Target, UPF0311 protein BAURA63_00998 from Actinomycetes (possibly one domain of it): MTQPSEKFDDSDSGAPSAPSLSEITPPELTFLATIDVAVDAPITIGTTVDGLRKVVPIRGGKVSGPGLSGEVLDAGADFQQYPSDTVAYLAADYVLKTDDGHHILVENRALRTGSSSDLNKLMNGEQVDPARIYFRCVPRLSADRDSPYAWLSDVLFIGSGVRSPNGVRIDIFQVH

Starting nanobody (VHH), numbered sequentially along its chain: EVQLVESGGGLVQAGGSLRLSCVASGIGANLDNLAWYRQPPGNERDWVATIYGSKTEYADSVKGRFTVSRDNAKNTLYLQMNSLEPEDTATYYCWDIRRAIWGQGTLVTVSS

All structures and binding outcomes described here were predicted by computer, not measured.

## Candidate 1: E57T and W95Y

With E57T in CDR2 and W95Y in CDR3, the modelled interaction became far weaker. In the starting design, which served as the baseline, E57 hydrogen-bonded to target H102 while lying near the like-charged target D100. W95 hydrogen-bonded to the backbone of target P66 and rested against P66 and G67. The candidate could not be placed reliably, so its contacts were unknown, but disturbing those bonds may have outweighed any relief of charge repulsion.

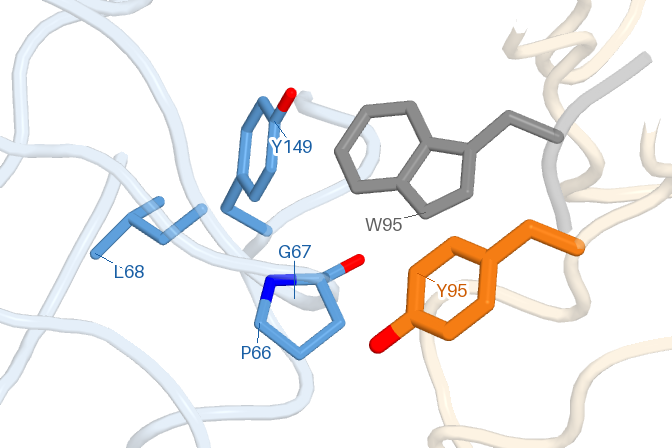
W95Y is shown near target P66, G67, L68 and Y149, with the old side chain gray, the new one orange and target residues blue. Throughout, dashed lines are the polar contacts of just the one model drawn; a bond that most other predictions lack is treated as absent in the text.

## Candidate 2: T50Y and R98W

T50Y and R98W weakened the modelled interaction greatly and left no dependable binding geometry. T50 in CDR2 had hydrogen-bonded to target D100, and R98 in CDR3 had leaned against target W151. Tyrosine carries its hydroxyl much farther from the backbone than threonine does, so it may have overshot D100.

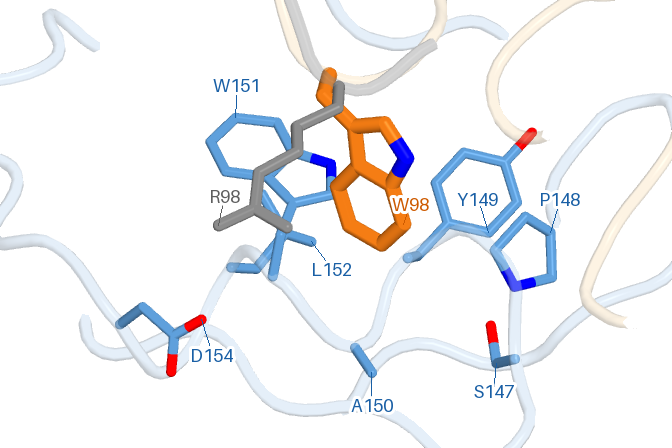
R98W, overlaid on the baseline pose, is shown near target P148, Y149 and W151.

## Candidate 3: K55N and A100T

Pairing K55N in CDR2 with A100T in CDR3 gave a much weaker modelled interaction. K55 had only grazed target D146, and A100 had just reached target P66 and G67. Such slight contacts did not explain so large a loss, and the candidate's own placement was too uncertain to interpret.

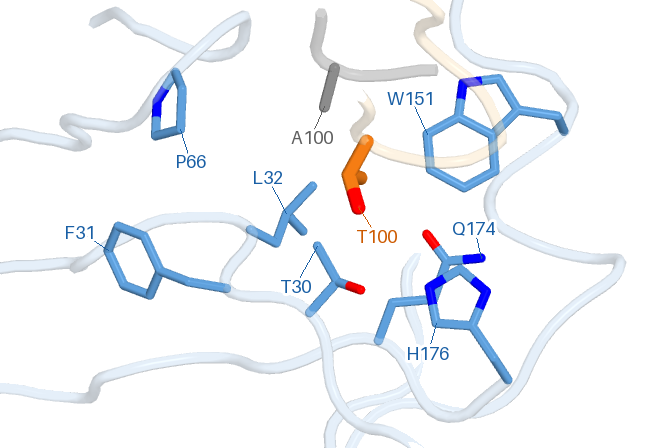
A100T is shown with target L32, P66, W151 and Q174.

## Candidate 4: T50N and Y52L

Two CDR2 mutations, T50N and Y52L, made the modelled interaction far weaker. Besides T50's bond to target D100, the baseline had Y52 hydrogen-bonded to target H102, with its ring against H102, S147 and P148. No trustworthy complex emerged, but leucine lacks both the ring and the hydroxyl, and asparagine may have presented its donor at the wrong distance.

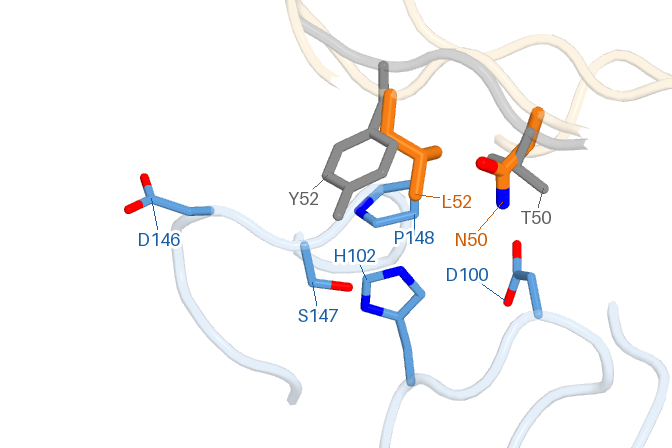
Y52L and T50N, overlaid on the baseline pose, appear beside target D100, H102, S147 and P148.

## Candidate 5: N33V and A100I

N33V and A100I made the modelled interaction far stronger. In CDR1, valine gave up N33's hydrogen bond to the backbone of target P148 but stayed against that proline. In CDR3, where alanine had scarcely reached target P66 and G67, isoleucine nestled against both and extended to target L32 and W151.

Better coverage of this largely nonpolar patch was a plausible source of the gain, although valine also suited the proline ring and neither mutation was tested alone. Both were carried into the new baseline.

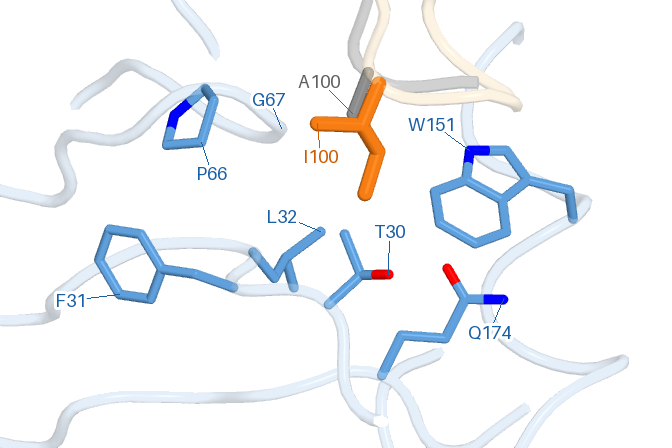
A100I is shown among target L32, P66, G67 and W151.

## Candidate 6: E57S and I100A

E57S with the reversion I100A left the modelled interaction much weaker than the new baseline's, with no reliable pose. Alanine probably surrendered I100's reach to target L32 and W151, while serine may have been too short to keep E57's hydrogen bond to target H102.

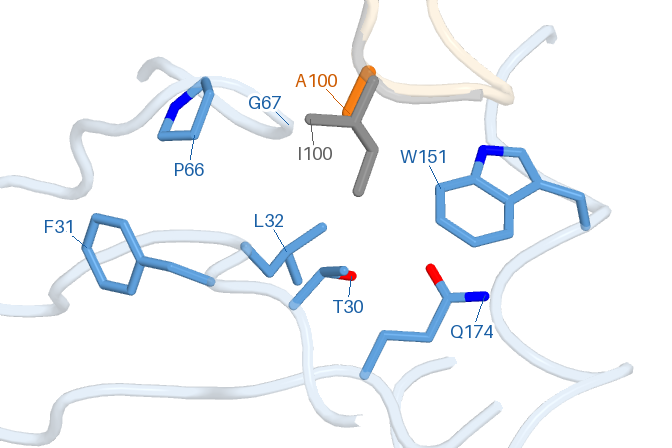
I100A appears with target L32, P66, G67 and W151.

## Candidate 7: V33Y and I97V

After V33Y and I97V, the modelled interaction weakened sharply. V33 had sat against target P148, and I97 in CDR3 against the neighbouring target Y149. The new contacts could not be established. Tyrosine may have crowded the proline, or the shorter valine may have lost touch with Y149.

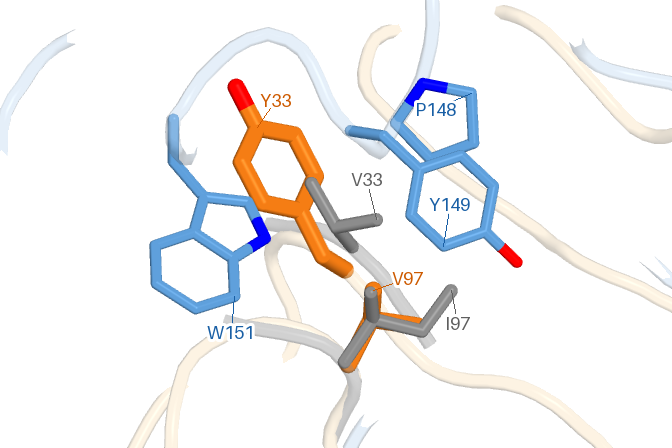
I97V and V33Y are shown beside target P148, Y149 and W151.

## Candidate 8: R98I and I100W

R98I and I100W produced a far weaker modelled interaction and no credible placement. Both original residues had contacted target W151, and I100 had also covered target L32, P66 and G67. The replacements were hydrophobic, so shape may have mattered: tryptophan is much bulkier than isoleucine, and isoleucine lacks arginine's flexible reach as well as its charge.

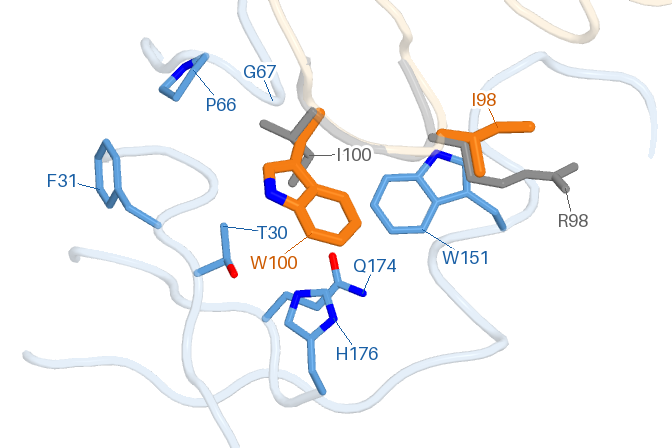
I100W and R98I are shown near target P66, G67 and W151.

## Candidate 9: I97G and I100V

Shortening two CDR3 side chains through I97G and I100V greatly weakened the modelled interaction. The pose was unresolved, but glycine removed the side chain that had met target Y149 and may also have loosened the loop. Valine was a milder change, trimming one carbon from the residue facing target L32 and W151.

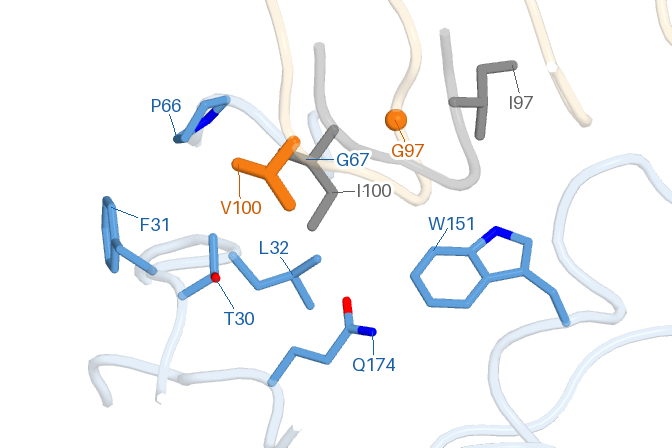
I100V and I97G appear with target L32, P66, G67 and W151.

## Candidate 10: E57L and I100Y

The candidate carrying E57L and I100Y had a much weaker modelled interaction and an uncertain orientation. Leucine removed the negative charge near target D100 but could not replace E57's hydrogen bond to target H102. Tyrosine may also have been too large for the space I100 had occupied beside target P66.

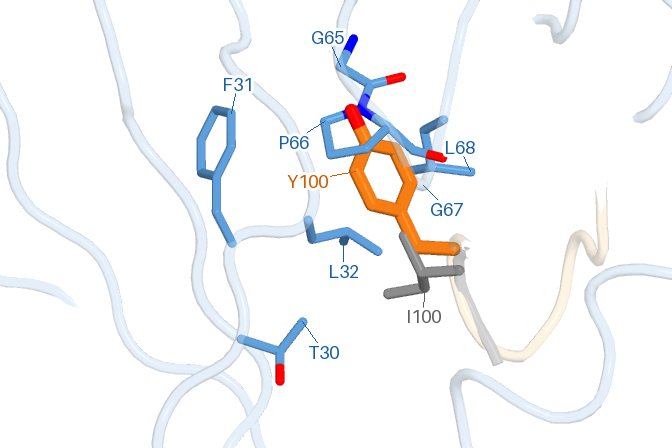
I100Y, overlaid on the baseline pose, is shown with target L32, P66 and G67.

## Candidate 11: Y52H and I100L

With Y52H and I100L, the modelled interaction was far weaker, and no new contacts could be assigned. Histidine offered a smaller, more polar ring where Y52 had lain against target H102, S147 and P148. Leucine matched I100 in size but branched differently, possibly fitting less well between target P66 and W151.

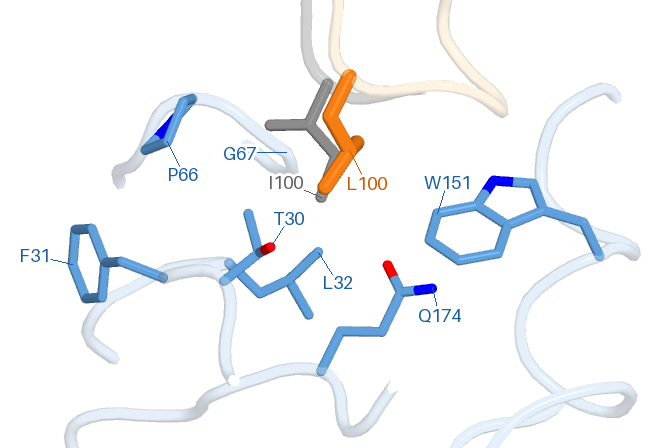
I100L is shown among target L32, P66, G67 and W151.

## Candidate 12: E57I and R98F

E57I and R98F, both exchanges of a charged residue for a hydrophobic one, weakened the modelled interaction severely. Isoleucine could not hydrogen-bond to target H102 as E57 had. Phenylalanine might in principle have stacked on R98's partner, target W151, but no dependable structure supported that idea.

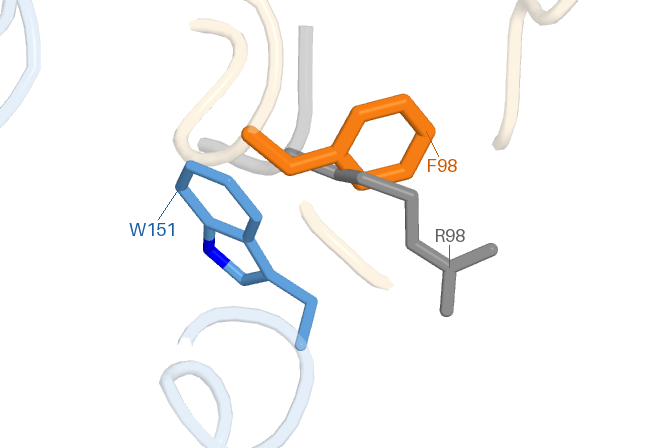
R98F, overlaid on the baseline pose, appears beside target W151.

## Candidate 13: I97L and I100V

I97L combined with I100V gave a far weaker modelled interaction with no settled binding mode. The original isoleucines had met target Y149 and the patch around target P66, respectively. Since both replacements remained aliphatic, the loss suggested that exact shape mattered at one or both positions.

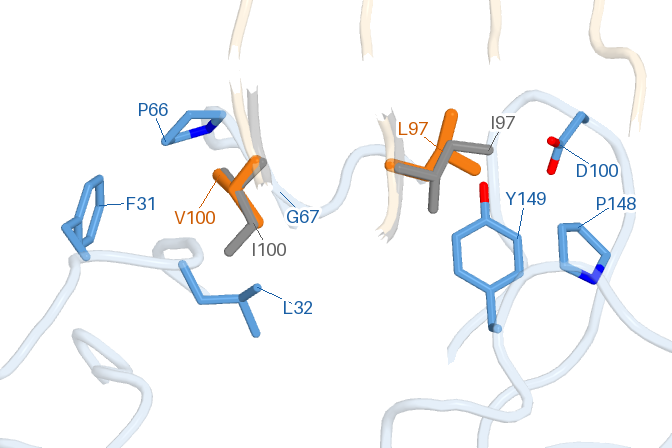
I100V and I97L are shown with target L32, P66, P148 and Y149.

## Candidate 14: R98V and I100K

Introducing R98V and I100K made the modelled interaction much weaker. Valine may have fallen short of target W151, which R98 had reached, and lysine would have brought a charge into I100's nonpolar surroundings. Neither idea could be checked, because the binder's position was unreliable.

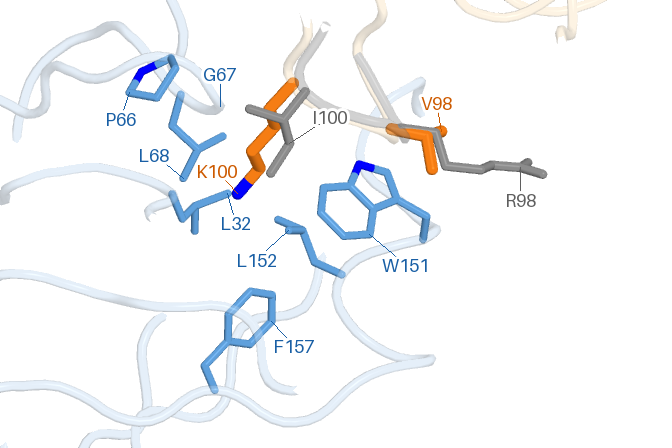
I100K and R98V, overlaid on the baseline pose, are shown near target L32, P66 and W151.

## Candidate 15: I97V and I100V

I97V and I100V each removed a single carbon, and together they weakened the modelled interaction greatly. Whether the contacts of I97 with target Y149 and of I100 around target P66 survived could not be determined. I97V had also featured in candidate 7, hinting that position 97 needed isoleucine's full length.

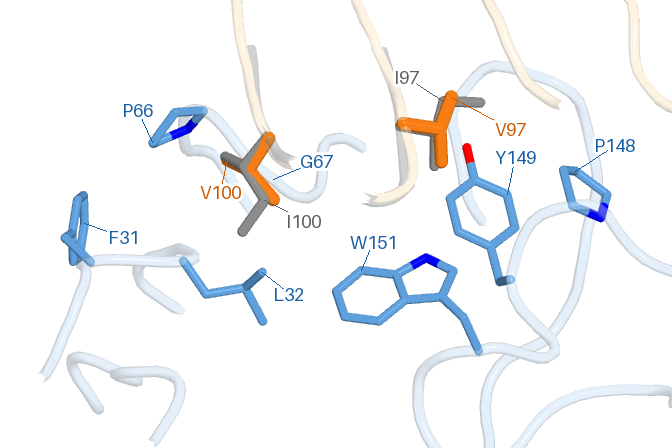
I100V and I97V appear beside target L32, P66, Y149 and W151.

## Candidate 16: K55R and I100Y

K55R with I100Y led to a far weaker modelled interaction and no interpretable complex. Arginine preserved the charge of K55, which had only brushed target D146. Tyrosine's bulk in I100's place against target P66 and W151 seemed the likelier cause, consistent with candidates 8 and 10, though it was not isolated.

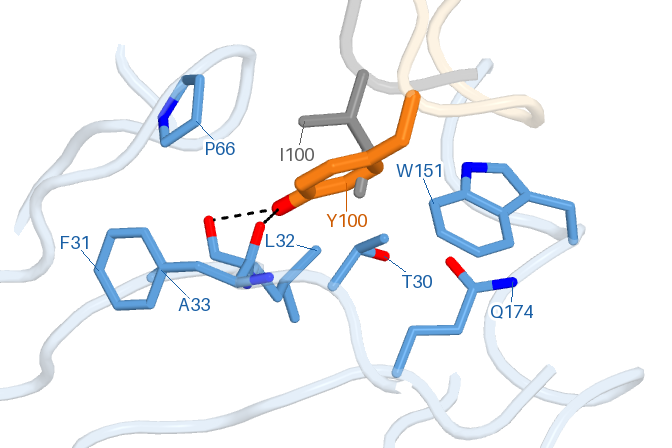
I100Y is shown with target L32, P66, W151 and Q174.

## Candidate 17: T50S and R98Q

T50S and R98Q weakened the modelled interaction. Glutamine still lay against target W151, as arginine had. Serine, however, only skimmed target D100, losing T50's hydrogen bond to it and its contact with target P148, and binder Y52 came away from target H102. Threonine's methyl group may have helped position its hydroxyl, although losing the charge at 98 could also have contributed.

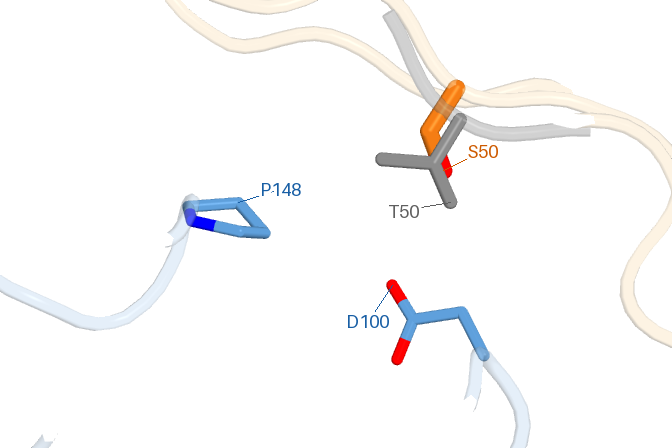
T50S is shown beside target D100 and P148.

## Candidate 18: R98K and I100V

R98K and I100V strengthened the modelled interaction, and both were kept. Lysine maintained the contact with target W151. Valine stayed against target P66, G67 and W151 but no longer reached L32, and a salt bridge between binder E44 and target K62 also disappeared. These contacts did not explain the gain. Valine's acceptability here did suggest that the mutations at 97 were the main problem in candidates 9, 13 and 15.

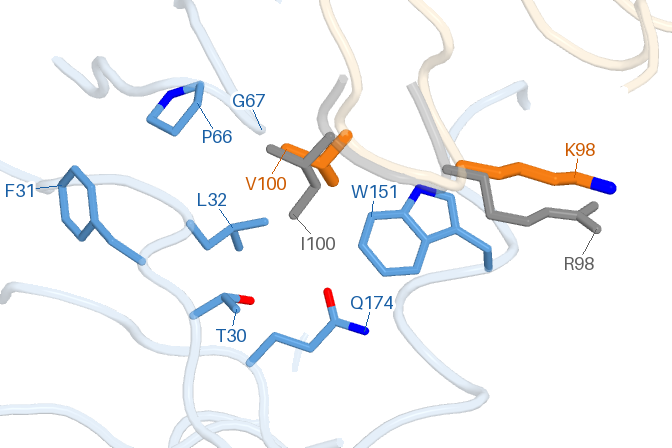
I100V and R98K are shown with target L32, P66, G67 and W151.

## The resulting design

Candidate 18 was the best overall. It differed from the start by N33V, R98K and A100V, and had a far stronger modelled interaction and a confidently predicted interface.

Its sequence: EVQLVESGGGLVQAGGSLRLSCVASGIGANLDVLAWYRQPPGNERDWVATIYGSKTEYADSVKGRFTVSRDNAKNTLYLQMNSLEPEDTATYYCWDIKRVIWGQGTLVTVSS

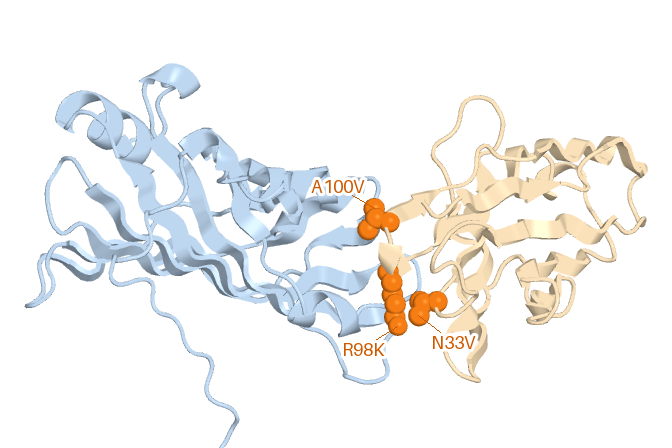
The whole final complex is shown with the target pale blue, the binder pale orange and side chains that differ from the start as orange spheres.

## What the predictions favored

Against target P66, G67 and W151, the predictions favored a medium-sized, beta-branched hydrophobic residue at binder position 100, either valine or isoleucine. They favored a long, positively charged lysine or arginine at 98 beside target W151, isoleucine at 97 against target Y149, and valine at 33 against target P148. Binder W95 and framework W102 supplied hydrogen bonds to the backbone of target P66.

On the polar side, the preferred designs kept binder T50 bonded to target D100, and E57 bonded to target H102 despite the nearby like charge. The aromatic ring of binder Y52 spanned target H102, S147 and P148. Framework Y37 hydrogen-bonded to target D99, and framework W47 covered target D99 and D100, though neither was varied.

The predictions disfavored candidates that replaced binder T50, Y52, K55, E57, W95 or I97, put tyrosine at 33, made 98 hydrophobic, or placed an aromatic, polar or charged residue or leucine at 100. Because every candidate paired two mutations, these preferences were inferred from combinations. Taken together, they pointed to closely fitted aliphatic side chains and preserved hydrogen bonds to target D100, H102 and P66, with added aromatic bulk best avoided.